Q: The target is the putative ribosomal protein L38e from Parabasalia, possibly just one domain of it: MPKQVTTPKEFLALAARSDAKWVKVKKASDDNTKFKLRTTKYLYTLSVKPKFVELVQNSIPESLEVIVLDKKAE

The starting design is a 94-residue minibinder: SDEAEDEAAAEEVAGAYAAKGGSPAVARAPMRQVARMVRSEFPSSREAREALNEIKPKVLELIKKVDVNNPDDVLRFLGDVDGTAVDVIMRRAQ

How does it sit on the target?

A: It has no reliably predicted position. All the structures and binding effects discussed here are inferred by computation, not measured.

Q: What do the binder mutations Lys58→Glu/Met90→Ile, in helices 3 and 4, do?

A: Predicted binding is stronger, and this mutant becomes the baseline, the design to beat. The binder now takes a definite position, with Glu58 forming a salt bridge to the target's Lys9 and Ile90 against the target's Phe52. Charge pairing, hydrophobic packing or both could be responsible.

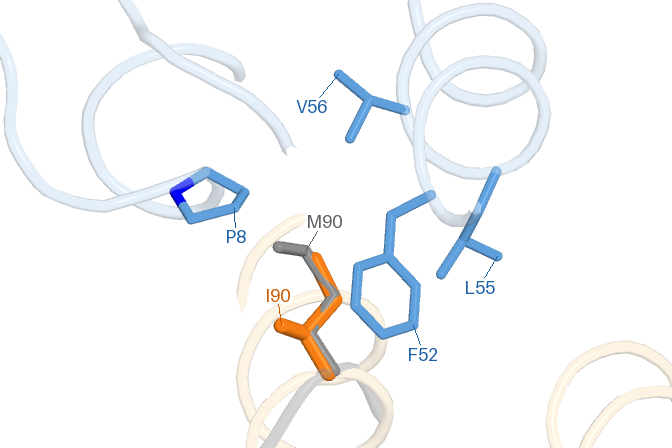
Met90→Ile is shown with the old side chain gray, the new one orange, and target Pro8, Phe52, Leu55 and Val56 blue. Only one of the repeated predictions is pictured each time, with dashes for its possible hydrogen bonds; the discussion ignores those that don't recur across predictions.

Q: What about Val86→Leu/Asp87→Glu in helix 4?

A: The modelled interface deteriorates sharply. In the baseline, Val86 nestles against the target's Pro8, Leu12 and Leu55, while Asp87 hydrogen-bonds to the backbone of target Lys9. The mutant has no dependable placement. Both mutations keep the chemistry but add a carbon, suggesting that length matters at one or both sites.

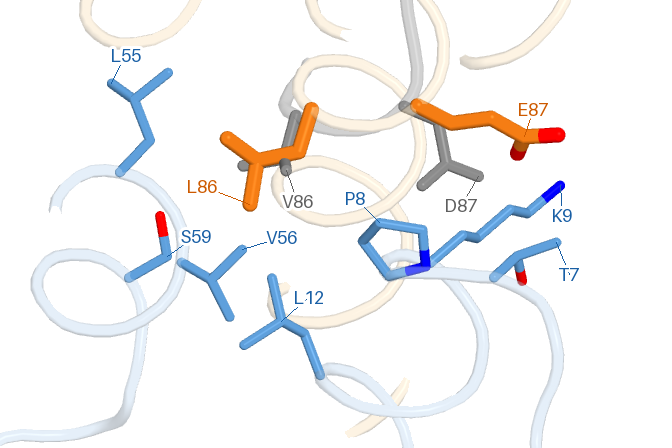
Val86→Leu/Asp87→Glu appears with target residues including Pro8, Lys9, Leu12 and Leu55.

Q: And Gly79→Ile/Gln94→Arg, in helix 4 and at the tail?

A: This mutant is predicted to bind far worse. Gly79 skims the target's Leu12, Ala13 and Ala16, and Gln94 rests on target Phe52, but after mutation the binder's position is uncertain. Isoleucine's branch near the backbone may fit poorly, or the arginine may be at fault.

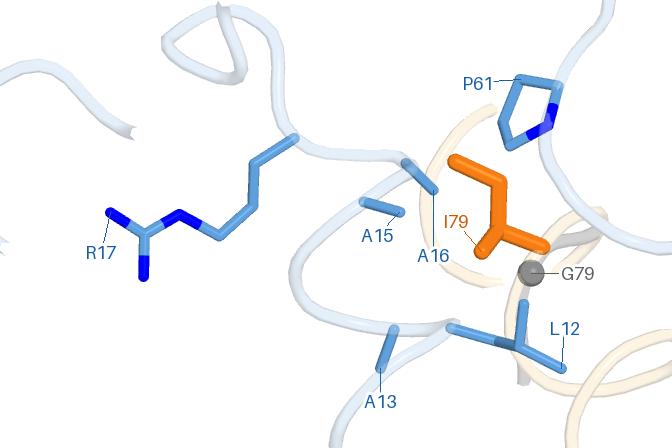
Gly79→Ile is laid onto the baseline's pose, near target Leu12, Ala13, Ala16 and Pro61.

Q: How does Asp82→Ile in helix 4 fare?

A: The modelled interface improves, and the mutation is kept. Aspartate only grazes the target's Leu12 and Ser59, whereas isoleucine sits against that serine. A nonpolar side chain probably fills the space without the cost of stripping water from a charge.

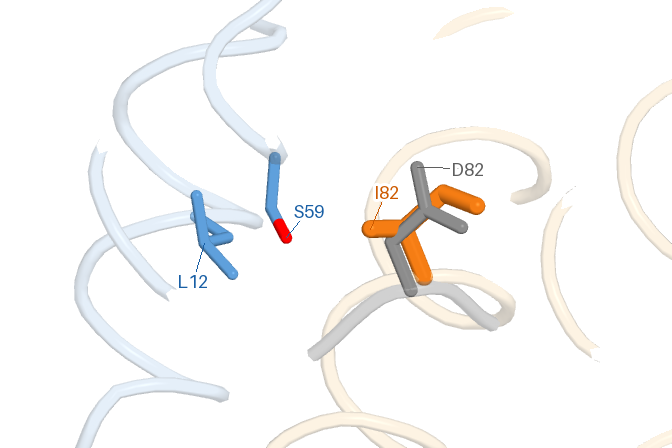
Asp82→Ile is drawn beside target Leu12 and Ser59.

Q: What happens with Ile89→Phe/Ile90→Leu, further along that helix?

A: Predicted binding is much weaker. The baseline's Ile89 and Ile90 meet the target's Leu55 and Phe52, respectively, while the mutant finds no clear way to dock. Both replacements are hydrophobic, so this patch seems sensitive to shape too.

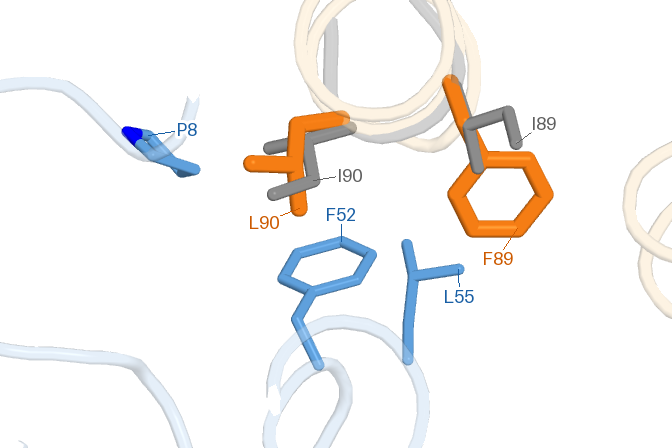
Ile89→Phe/Ile90→Leu is superimposed on the baseline's pose, with target Pro8, Phe52 and Leu55.

Q: What of Ser40→Arg/Gly79→Met, in helices 2 and 4?

A: The pair is expected to enhance affinity and joins the baseline. Ser40 has no lasting partner, but Arg40 forms a salt bridge with the target's Glu54. Met79 turns glycine's glancing contact into packing against the target's Leu12, Ala16 and Pro61, and binder Asp80 settles against target Lys9. Flexible, unbranched methionine may fit this nonpolar patch better than isoleucine, though neither is tested alone.

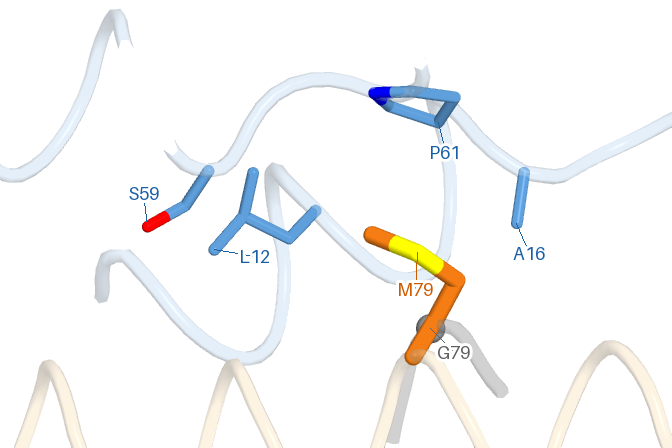
Gly79→Met is shown among target Leu12, Ala16, Ser59 and Pro61.

Q: And Gly83→Ile, in the middle of helix 4?

A: It is predicted to bind worse, so glycine stays. Isoleucine presses on the target's Lys9 and Leu12, which glycine only brushes. Binder Glu58, Ile90 and Gln94 also pick up contacts with target Lys9, Pro8 and Val48, respectively. However, binder Met79 loses its hold on target Leu12, Ala16 and Pro61, as though the added bulk props that part of the helix away.

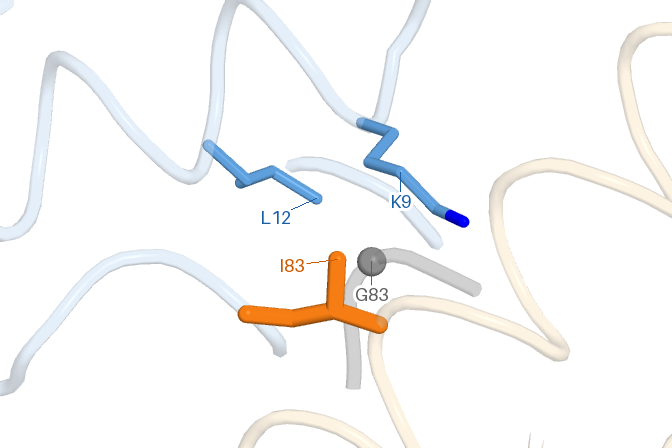
Gly83→Ile appears beside target Lys9 and Leu12.

Q: What does Arg40→Lys/Ala93→Trp do, in helices 2 and 4?

A: It is expected to reduce affinity greatly. Lys40 keeps the salt bridge to target Glu54. Trp93 lies against target Phe52, as alanine does, and against target Lys51 as well. These contacts do not explain the loss.

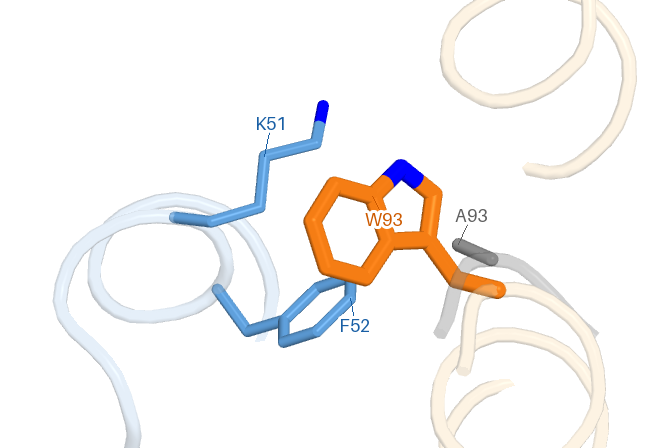
Ala93→Trp is drawn with target Lys51 and Phe52.

Q: How about Glu41→Tyr/Gly83→Asn, in the same two helices?

A: The modelled interface deteriorates badly. Where the old residues make only faint contact, Tyr41 leans on the target's Phe52 and Leu55, and Asn83 on its Leu12. Binder Ile90 also reaches target Pro8. Yet binder Met79 loses target Leu12 and Pro61, and binder Asp80 loses target Lys9. Crowding at position 83 is again plausible, though tyrosine may contribute.

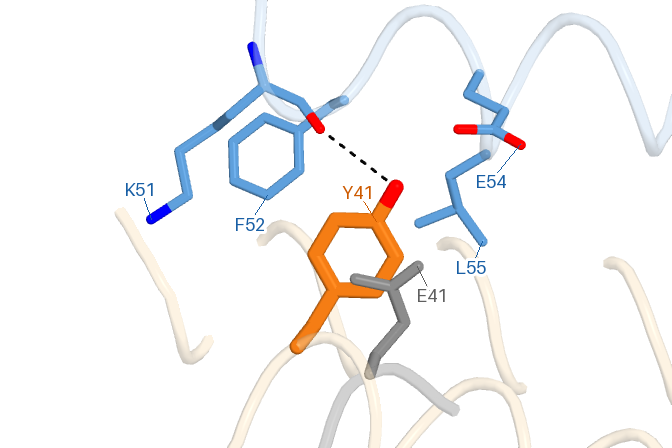
Glu41→Tyr is shown with target Lys51, Phe52, Glu54 and Leu55.

Q: And Asp80→Glu/Gln94→Met, in helix 4 and the tail?

A: Predicted binding is about the same, so the baseline stands. Glu80 keeps target Lys9 and adds target Ala13, while Met94 keeps target Phe52 and adds target Lys49. Binder Leu75 closes on target Ala16, but binder Thr84 loses its hydrogen bond to target Lys9. The gains and the loss may cancel.

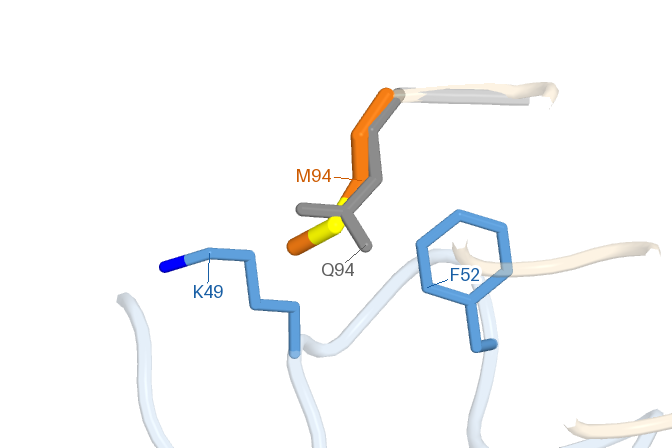
Gln94→Met appears with target Lys49 and Phe52.

Q: What comes of Gly83→Leu/Asp87→Met in helix 4?

A: Predicted binding is far weaker, and the binder can no longer be placed reliably. Leucine adds bulk where glycine lies close to the target's Lys9 and Leu12, and methionine gives up the carboxylate that suits a hydrogen bond to that lysine's backbone. Either could unseat the helix.

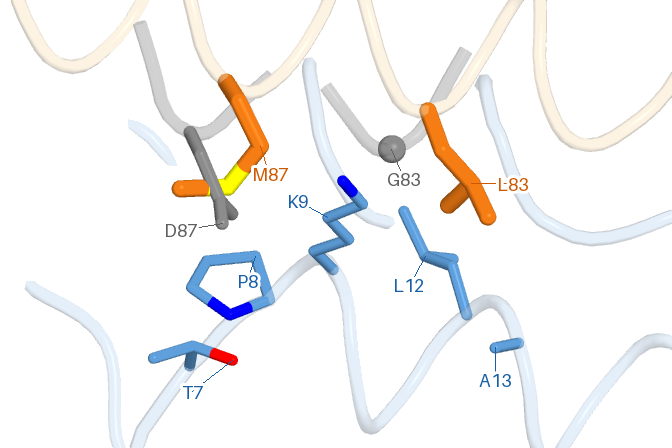
Gly83→Leu/Asp87→Met is drawn with target Thr7, Pro8, Lys9, Leu12 and Ala13.

Q: What about Gln33→Arg/Val88→Ile, in helices 2 and 4?

A: This mutant is predicted to bind better and becomes the baseline. Gln33 has no stable partner, whereas the longer Arg33 hydrogen-bonds to the backbone of target Asn58. Position 88 makes no consistent target contact with either side chain. Arginine offers the visible explanation, but an indirect benefit from isoleucine remains possible.

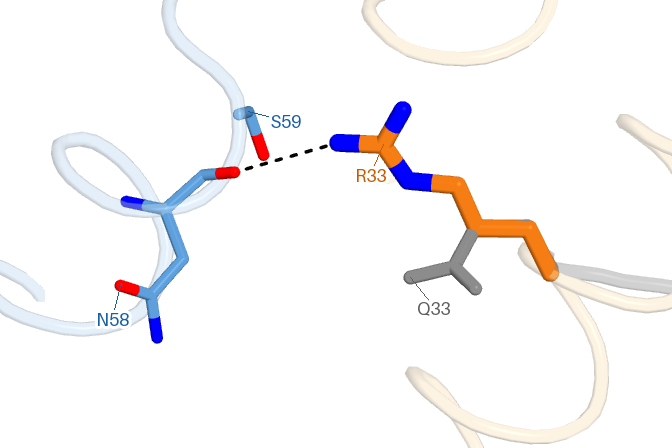
Gln33→Arg is shown beside target Asn58 and Ser59.

Q: How does Glu41→Tyr/Gly83→Leu compare?

A: It is predicted to bind far worse. Light contacts give way to packing, with Tyr41 on the target's Phe52 and Leu55 and Leu83 on its Lys9, Leu12 and Ala13. Binder Val86 gains target Leu12, and binder Ile90 gains target Pro8. As with Asn83, though, binder Met79 loses target Leu12 and Pro61, and binder Asp80 loses target Lys9. The new packing seems to displace more valuable contacts.

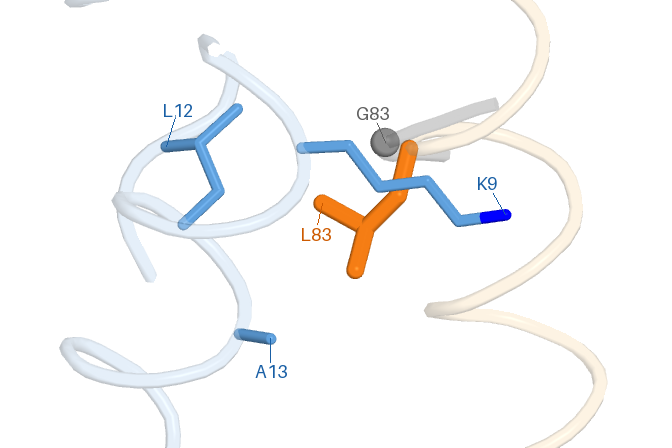
Gly83→Leu appears with target Lys9, Leu12 and Ala13.

Q: And Asp87→Ser/Ile89→Lys in helix 4?

A: The modelled interface deteriorates severely, leaving no trustworthy arrangement. Serine may be too short to replace Asp87's hydrogen bond to the backbone of target Lys9, and lysine brings a charge where Ile89 meets the target's hydrophobic Leu55. Their effects cannot be separated.

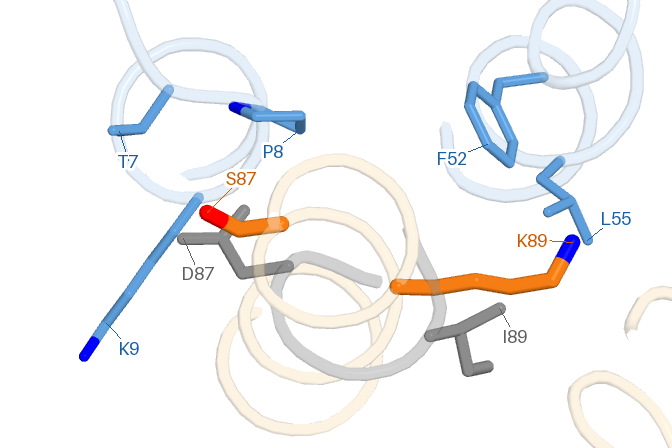
Asp87→Ser/Ile89→Lys is drawn with target Thr7, Pro8, Lys9, Phe52 and Leu55.

Q: What does Met79→Lys/Thr84→Asp do in that helix?

A: A large reduction in affinity is expected. Asp84 replaces threonine's hydrogen bond to target Lys9 with a salt bridge, and binder Val86 and Ile90 gain target Leu12 and Pro8, respectively. But Lys79 retains only target Ala16 from methionine's patch. The charge pair apparently cannot make up for that lost hydrophobic packing.

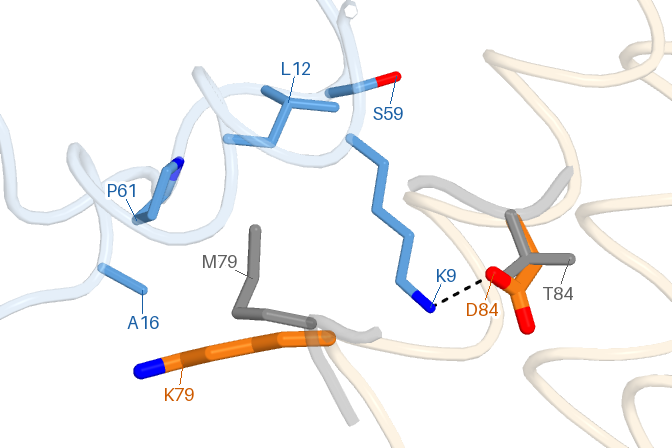
Met79→Lys/Thr84→Asp is shown with target Lys9, Leu12, Ala16, Ser59 and Pro61.

Q: What happens with Arg33→Asn/Arg40→Glu in helix 2?

A: Predicted binding is weaker. The hydrogen bond to target Asn58 and the salt bridge to target Glu54 both disappear, although binder Val86 gains target Leu12. Asparagine probably lacks the reach, and glutamate carries the same charge as the target residue that arginine pairs with.

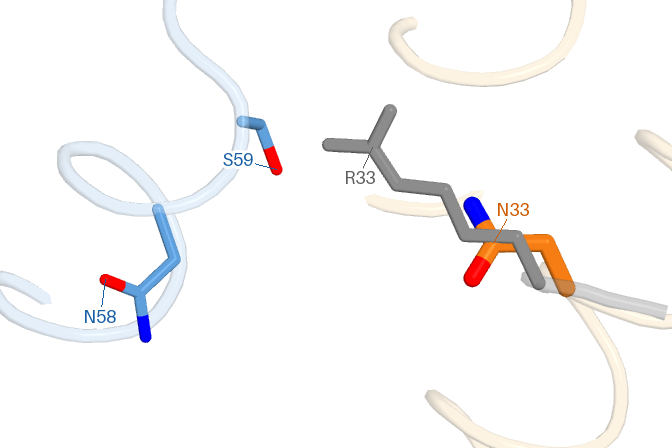
Arg33→Asn appears beside target Asn58 and Ser59.

Q: And Glu41→Thr/Leu75→Phe, in helices 2 and 4?

A: Predicted binding is essentially unchanged, and neither mutation is kept. Thr41 gives up a faint contact with target Leu55, while Phe75 sits against target Ala16, which leucine only grazes. Binder Met37 gains target Leu55, but binder Arg40 loses its salt bridge to target Glu54, perhaps offsetting the added packing.

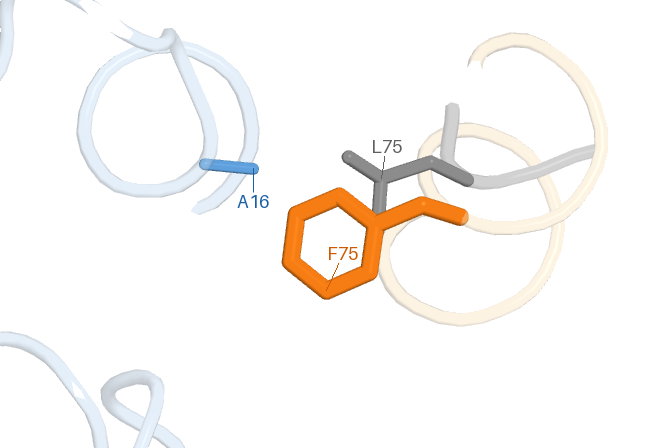
Leu75→Phe is drawn with target Ala16.

Q: Which design is best overall?

A: The one carrying Gln33→Arg/Ser40→Arg/Lys58→Glu/Gly79→Met/Asp82→Ile/Val88→Ile/Met90→Ile. It is predicted to bind far better than the start, with a confidently modelled interface, although the early contacts of its Glu58 and Ile82 are no longer among the steady ones. Its sequence is: SDEAEDEAAAEEVAGAYAAKGGSPAVARAPMRRVARMVRREFPSSREAREALNEIKPEVLELIKKVDVNNPDDVLRFLMDVIGTAVDIIIRRAQ

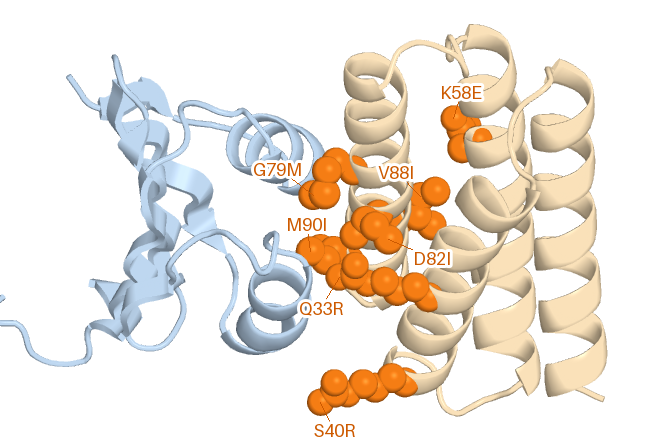
The whole final complex is shown with the target pale blue, the binder pale orange, and side chains that differ from the start as orange spheres.

Q: What does this target want from a binder?

A: The predictions favor a closely fitted hydrophobic face on helix 4. Binder Met79 covers the target's Leu12, Ala16 and Pro61, while the branched Val86, Ile89 and Ile90 cover the target's Pro8, Phe52 and Leu55. The binder's small Ala93 and terminal Gln94 also rest on target Phe52, and Ala93's backbone hydrogen-bonds to target Lys51.

Around that face, they favor polar partners. Binder Asp80, Thr84 and Asp87 gather at target Lys9, with Asp87 bonding to its backbone. From helix 2, the long, positive Arg33 and Arg40 reach the target's Asn58 backbone and Glu54.

They also favor keeping glycine at binder position 83, where even a side chain that adds contacts can cost Met79 its packing. The other warnings come from paired mutations and are less certain: avoid isoleucine or lysine at binder position 79, replacing Asp87, reshaping or charging the hydrophobic side chains at 86, 89 and 90, tryptophan at 93, and a negative charge at 40.